# Fitting a minibinder to a loop-rich surface of YajD

A surface made largely of loops poses a mixed chemical problem: its exposed backbone needs hydrogen-bond partners, while the nonpolar side chains beside it need cover from water. The site considered here, on the putative HNH nuclease YajD, combined such loops with charged residues on neighboring helices.

Target sequence: MARLKSCPYCNRIHASDYICPEKAAKIKERQSKYKTTSKDKFRWSNAWQKKREQIKDRDNHLCVVCRQENRYTYNNLSVHHIEPLEESYDLRLDDDNLITLCDMHHEQAEKGEISKEYLKELIKRE

Starting minibinder, 91 residues: MGRSEGADIIRRFRAASARILRGEPEQLRELRRLAARFDNDEAKYLLMRIDLTLRRMAKADGATRRRLYRKLSRLLQFALNVVEREIRARQ

Here is the predicted structure of the unmutated complex.
């Protein structure tokens, strides 16, 4: 049988194998904080700066989504991670996870209004 | 714009593009003349990107030159798409 232990998160006594909601919330908060810190370091890294320019060059310095609509948008471009850094850090420099978007389409992609699958398909087109 | 005039502009744009792809970069001047009447910022930007790509190609060889050739071909098609759109808007 699991021993009873004083929990430092909820300040109650419960079984040591009990999954305390307050402990789980603190662990999730801590993990989110570590991911945010790593995300900030990555965005300032030389590897990212170089990769970002490579992706813009691949995409002809145009918003890839606008291009599908026969519009050629060249202002306010940024490189979007299709799978977000918070969820798929191992894909942070993967060419197939990176796409050049204008501010409007970047916001739509972040909100899920443009599907990840559609964006990945656009990268593969000639 | 009349259909005959629009068709002529497209024909000349395609001809100049083909000559650029065959190694006559000075034909960019013809593309600029054909597009100038539309005063279109997308066309101006794309023609600037074409110019930059041609300058890079002049200094490149091997795989880099082949990659730049593919980019040039795409940019020429994008510029033609803009010109065709402008022509349709005026018919």
């Amino acid at each position: 049988m699991a021993r009873l232990k004083s929990c430092p998160y909820c300040n109650r006594i419960h079984a040591s194998d009990y999954i305390c909601p307050e402990k789980a919330a603190k662990i999730k908060e801590r993990q989110s904080k570590y991911k945010t810190t790593s995300k900030d370091k990555f965005r300032w890294s030389n590897a990212w700066q170089k990769k970002r320019e490579q992706i813009k060059d691949r995409d002809n310095h145009l918003c890839v989504v606008c291009r599908q609509e026969n519009r050629y948008t060249y202002n306010n471009l940024s490189v979007h991670h299709i799978e977000p850094l918070e969820e798929s850090y191992d894909l942070r420099l993967d060419d197939d996870n990176l796409i050049t978007l204008c501010d409007m389409h970047h916001e739509q992609a972040e909100k899920g209004e443009i599907s990840k699958e559609y964006l990945k398909e656009l990268i593969k087109r000639e | 714009m009349g259909r005959s005039e629009g068709a002529d502009i497209i024909r000349r744009f395609r001809a100049a593009s083909a000559r650029i792809l065959r190694g006559e970069p000075e034909q960019l001047r013809e593309l600029r003349r054909l597009a100038a009447r539309f005063d279109n910022d997308e066309a101006k930007y794309l023609l600037m990107r074409i110019d930059l790509t041609l300058r890079r190609m002049a200094k490149a060889d091997g795989a880099t030159r082949r990659r730049l050739y593919r980019k040039l071909s795409r940019l020429l098609q994008f510029a033609l798409n803009v010109v065709e759109r402008e022509i349709r808007a005026r018919q």

The binder met the target with its third and fourth helices. Binder residues Tyr45, Leu46 and Phe78 gathered around target Leu62, and Glu42, Leu46, Phe78, Asn81 and Val82 lay against target Tyr72. Binder Arg56, Arg67 and Lys71 formed salt bridges with target Asp57.

Each step made one swap in the best design so far. All structures and binding changes were computed from predicted interfaces, not measured.

## Step 1: Leu46 to Phe

Relative to the starting design, Leu46 to Phe weakened the predicted association with the target. The ring still touched target Leu62 and Tyr72, but binder Glu42 lost its hydrogen bond to the Tyr72 backbone, and binder Tyr45 lost contact with Leu62. The added bulk apparently disturbed its neighbors, and Leu46 stayed.

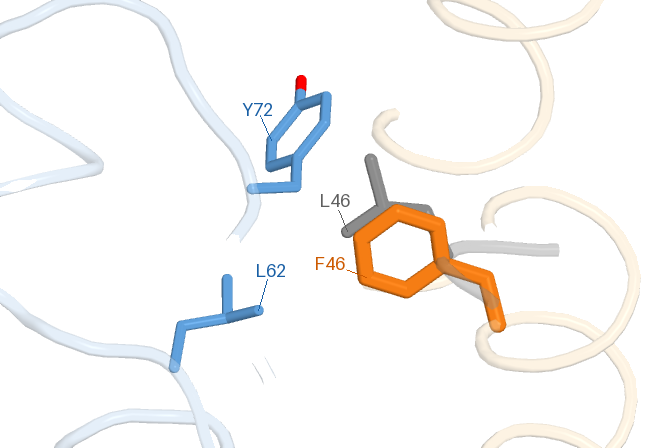
Leu46 to Phe, with the old side chain gray, the new one orange, and target Leu62 and Tyr72 blue. These views use one predicted model apiece and draw its polar contacts as dashes; only those that persist from model to model count as bonds in the text.

## Step 2: Glu42 to Trp

Introduced into the starting design, Glu42 to Trp produced a large loss in predicted binding. Glutamate had rested against target Tyr72 and hydrogen-bonded to its backbone. The variant could not be placed reliably, but a bulky indole seems a poor substitute for a hydrogen-bond acceptor. Glu42 was retained.

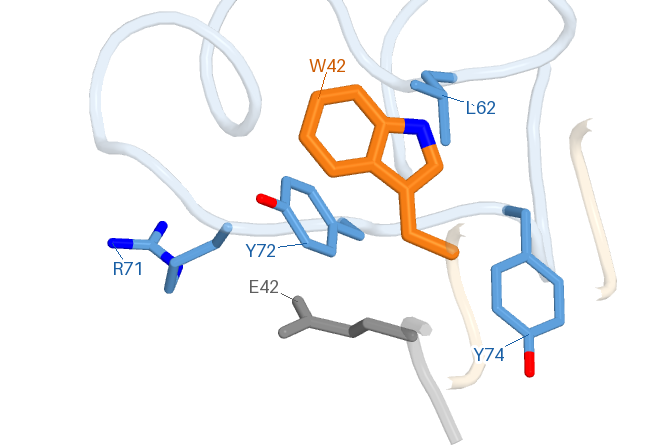
Glu42 to Trp beside target Leu62, Arg71, Tyr72 and Tyr74.

## Step 3: Glu42 to Tyr

Between the starting design and the Glu42 to Tyr variant, the better predicted binder was by far the starting design, which was kept. Again no dependable arrangement emerged. Tyrosine can form hydrogen bonds, but its rigid ring probably could not put the hydroxyl where the carboxylate had been.

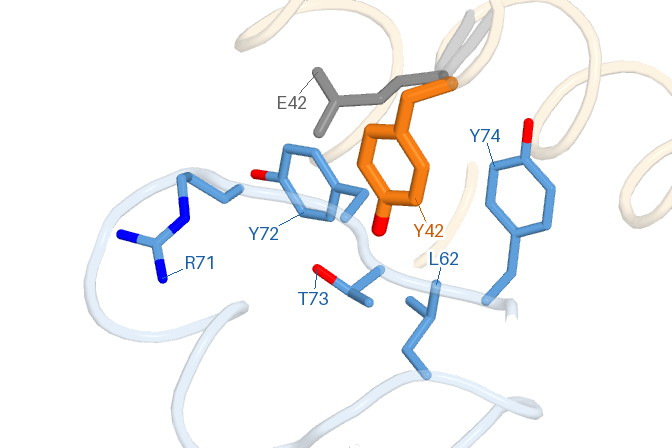
Glu42 to Tyr, overlaid on the earlier design's pose, near target Leu62, Tyr72 and Tyr74.

## Step 4: Leu46 to Pro

Leu46 to Pro was predicted to leave the binder holding the target far less tightly. Leucine had covered target Leu62 and Tyr72; the variant's contacts were uncertain. Proline lacks the amide hydrogen that a helix relies on and may have distorted helix 3. The swap was dropped.

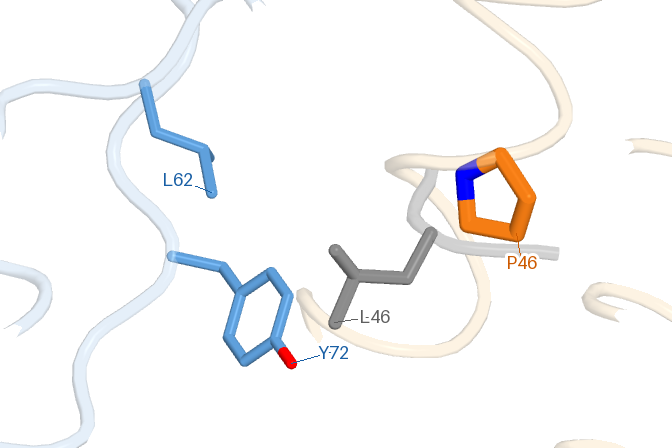
Leu46 to Pro beside target Leu62 and Tyr72.

## Step 5: Glu42 to Leu

Following Glu42 to Leu, the modelled complex was less stable. Leucine lay against target Tyr72 and Tyr74 but could not supply the hydrogen bond to the backbone. Binder Tyr45 also lost target Leu62, and binder Leu46 lost both Leu62 and Tyr72. The new nonpolar contact seemingly did not repay these losses, so glutamate remained.

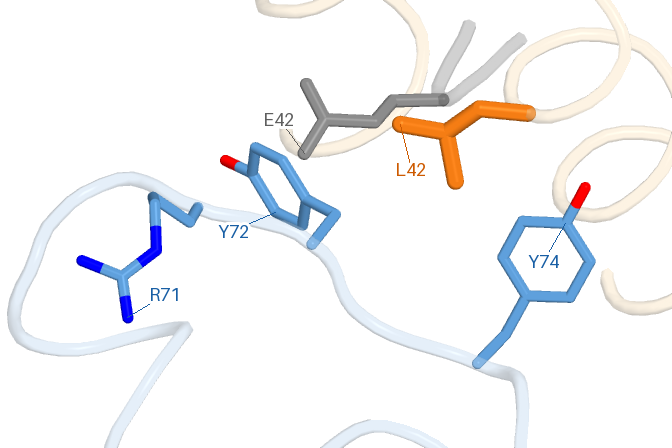
Glu42 to Leu with target Arg71, Tyr72 and Tyr74.

## Step 6: Tyr45 to Arg

The interface after Tyr45 to Arg was predicted to be much less stable. From helix 3, tyrosine had hydrogen-bonded to the backbone of target His61 while covering Leu62 and Tyr74. No trustworthy placement was found for the variant, but a flexible, charged chain would presumably struggle to do both jobs. Tyr45 stayed.

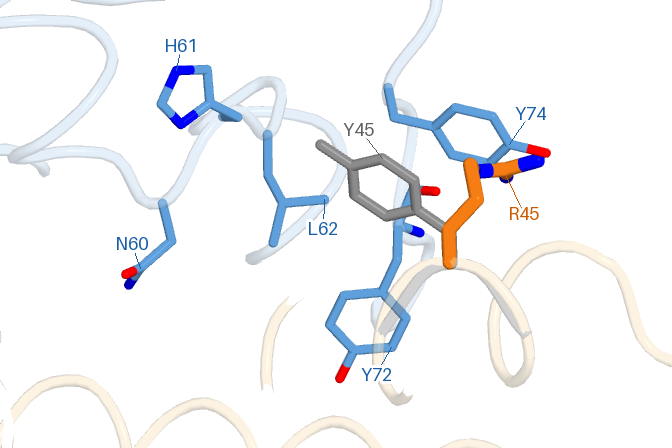
Tyr45 to Arg, overlaid on the earlier design's pose, near target His61, Leu62 and Tyr74.

## Step 7: Asp41 to Tyr

Relative to the starting design, Asp41 to Tyr strengthened the predicted association. At this helix 3 position, both side chains only grazed target Tyr74, so the contacts did not explain the gain. The Tyr41 variant became the best design so far.

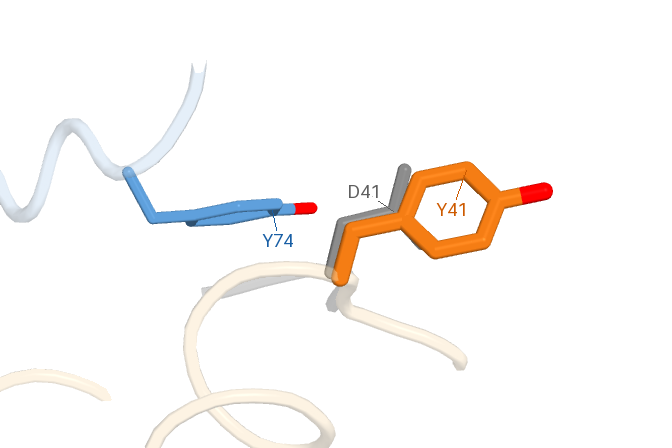
Asp41 to Tyr beside target Tyr74.

## Step 8: Phe78 to His

Introduced into the best design so far, Phe78 to His produced a steep loss in computed binding. Phenylalanine had reached from helix 4 to target Leu62, Arg67 and Tyr72. The variant's position was unresolved, although the smaller, more polar imidazole would likely suit that packing less well. Phe78 was kept.

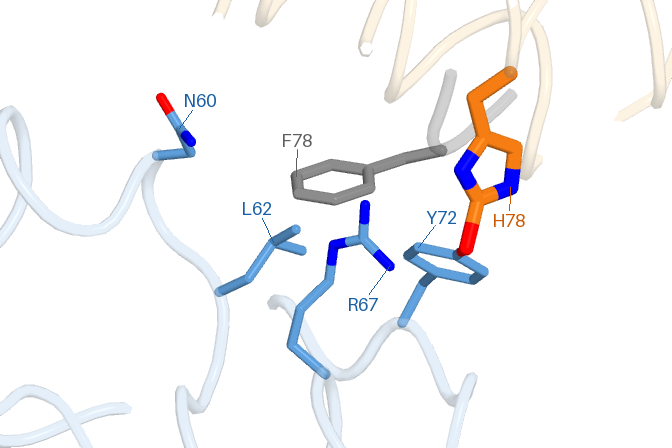
Phe78 to His among target Asn60, Leu62, Arg67 and Tyr72.

## Step 9: Glu42 to Phe

Of the best design so far and its Glu42 to Phe variant, the former was predicted to bind far better and was retained. Like the other aromatics here, phenylalanine gave no reliable complex. Together with leucine's milder loss, this suggested that the hydrogen bond to target Tyr72 mattered and that a large ring carried a further cost.

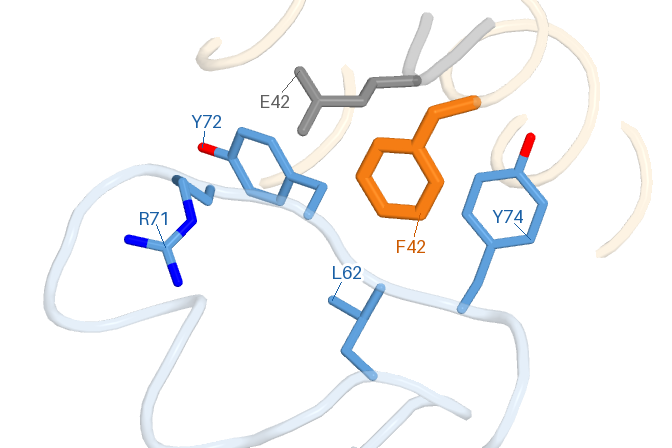
Glu42 to Phe near target Leu62, Arg71, Tyr72 and Tyr74.

## Step 10: Lys71 to Asn

Lys71 to Asn was predicted to leave the binder holding the target more tightly. Lysine, on helix 4, had formed a salt bridge with target Asp57 and hydrogen bonds to the Asp57 backbone and to Asn60. Asparagine kept the backbone bond and settled against Asn60. A compact amide apparently fitted well enough to outweigh the lost charge pair, and Asn71 was carried forward.

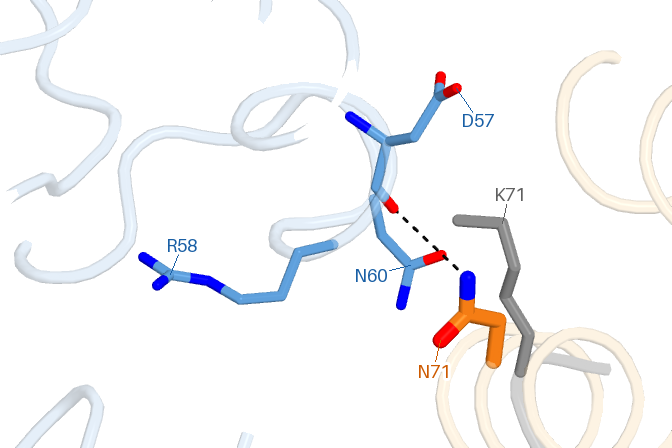
Lys71 to Asn with target Asp57, Arg58 and Asn60.

## Step 11: Asn71 to Thr

Following Asn71 to Thr, the modelled complex was far less stable. Threonine lost the bond to the backbone of target Asp57 and only brushed Asn60. Its hydroxyl probably sat too close to the helix to reach as the amide had. Asn71 remained.

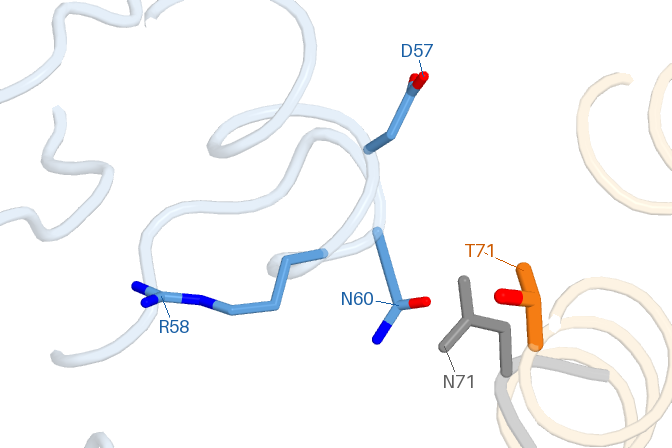
Asn71 to Thr beside target Asp57, Arg58 and Asn60.

## Step 12: Tyr45 to Ile

The interface after Tyr45 to Ile was computed to be much less stable. Isoleucine still touched target Tyr74 but lost Leu62 and the bond to the His61 backbone. Binder Arg49 also lost its hydrogen bond to His61, although binder Tyr41 gained packing against Tyr74. Nonpolar contact with Tyr74 thus seemed insufficient, and Tyr45 was kept.

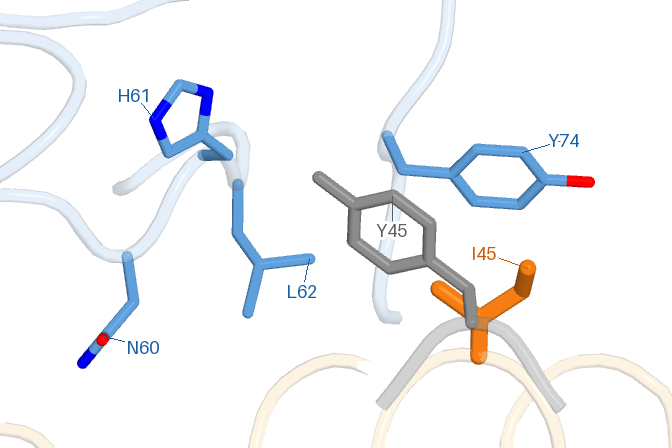
Tyr45 to Ile among target Asn60, His61, Leu62 and Tyr74.

## Step 13: Asn71 to Val

Relative to the best design so far, Asn71 to Val greatly weakened the predicted association. Valine made no bond to target Asp57 and scarcely reached Asn60, while binder Arg74 lost its packing against target Glu126. Since valine and threonine share a short, branched shape, both results pointed to a need for a hydrogen-bond donor with enough reach. The swap was discarded.

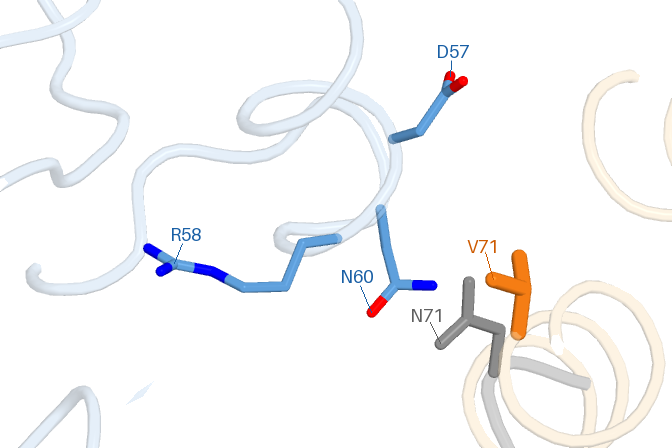
Asn71 to Val near target Asp57, Arg58 and Asn60.

## Step 14: Arg49 to Ala

Introduced into the best design so far, Arg49 to Ala produced a large loss in predicted binding. Arginine, on helix 3, had lain against target His61 and hydrogen-bonded to it, whereas alanine made no lasting contact. Binder Arg56 also lost its salt bridge to target Asp57, and binder Asn71 and Arg74 lost packing against target Asn60 and Glu126, respectively. Leaving this position unengaged apparently loosened the wider interface, so Arg49 stayed.

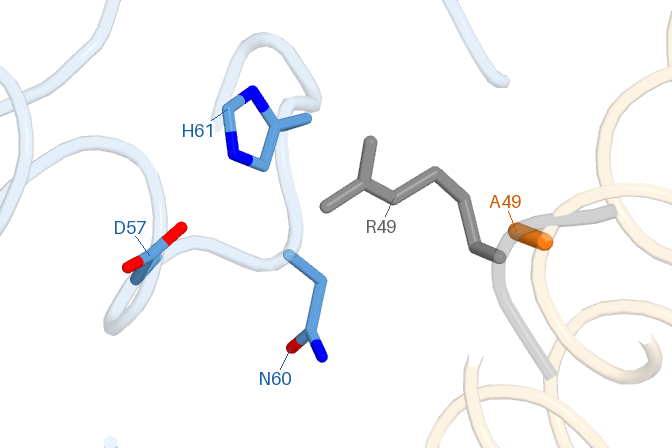
Arg49 to Ala with target Asp57, Asn60 and His61.

## Step 15: Arg74 to Gln

Between the best design so far and its Arg74 to Gln variant, the better predicted binder was the variant. Arginine, on helix 4, had packed and formed a salt bridge with target Glu126. Glutamine instead hydrogen-bonded to target Asn60, which also gained a bond from the backbone of binder Asn71. Closer engagement of this loop may explain the gain. Removing the charge may also have helped, since Arg74 had lain near target Arg67 in the starting design. Gln74 was carried forward.

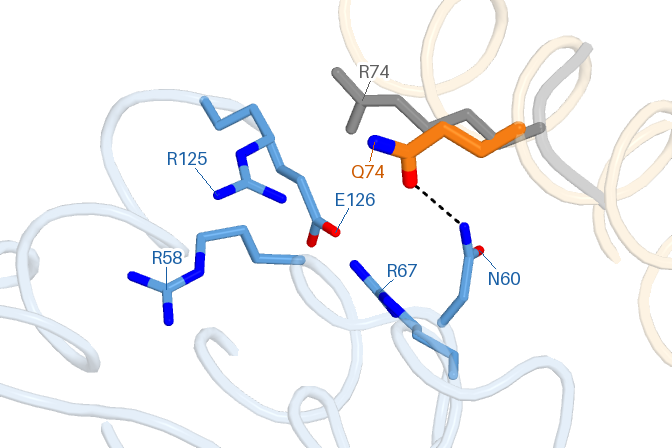
Arg74 to Gln among target Asn60, Arg67 and Glu126.

## Step 16: Arg49 to Asn

Arg49 to Asn was predicted to leave the binder holding the target about as tightly. Arginine by now only packed against target His61, and asparagine exchanged that contact for a hydrogen bond to the backbone of target Asn60. Either hold on the loop seemed adequate, with or without a charge. With no clear gain, Arg49 was retained.

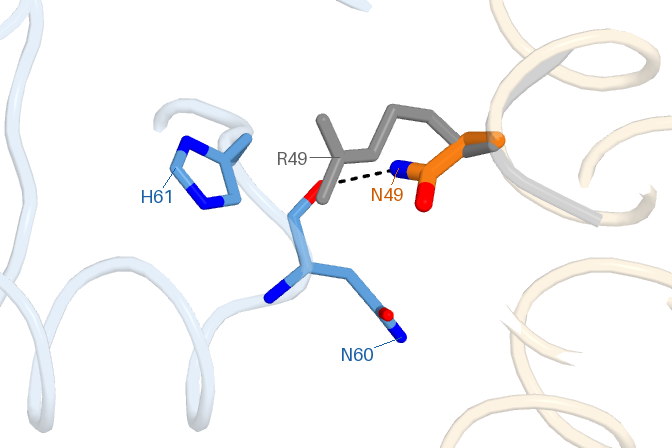
Arg49 to Asn beside target Asn60 and His61.

## The design with Asp41 to Tyr, Lys71 to Asn and Arg74 to Gln

The best design overall carried these three swaps. Its interface was modelled with confidence, and it was predicted to bind far better than the starting design.

Final sequence: MGRSEGADIIRRFRAASARILRGEPEQLRELRRLAARFDNYEAKYLLMRIDLTLRRMAKADGATRRRLYRNLSQLLQFALNVVEREIRARQ

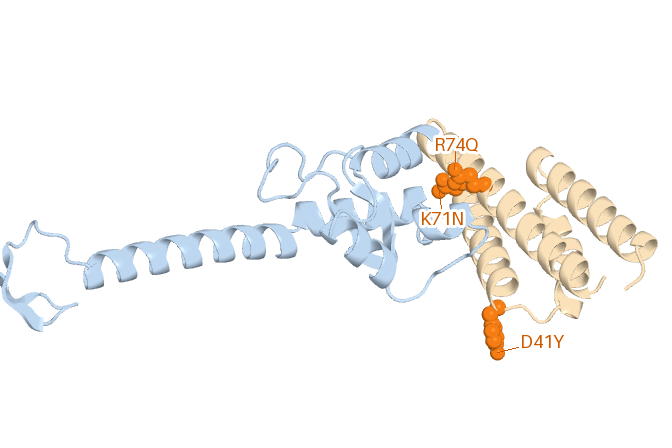
The whole final complex, with the target pale blue, the binder pale orange, and binder Tyr41, Asn71 and Gln74 as orange spheres.

The predictions favored close packing around target Leu62 and Tyr72, supported by hydrogen bonds to the loop backbone. On the binder, this meant leucine at 46, a nonpolar phenyl ring at 78, glutamate at 42 to bond with the backbone of target Tyr72, and tyrosine at 45 to combine packing with a bond to the backbone of target His61. Tyrosine was also preferred to aspartate at 41, for unclear reasons.

Near target Asp57 and Asn60, the predictions favored neutral amides at binder positions 71 and 74, even at the cost of salt bridges. Position 49 appeared to need a polar side chain that engaged the loop, as arginine and asparagine both did. The choices to avoid, by these predictions, were aromatics or leucine at 42, arginine or isoleucine at 45, phenylalanine or proline at 46, alanine at 49, short branched side chains at 71, and histidine at 78.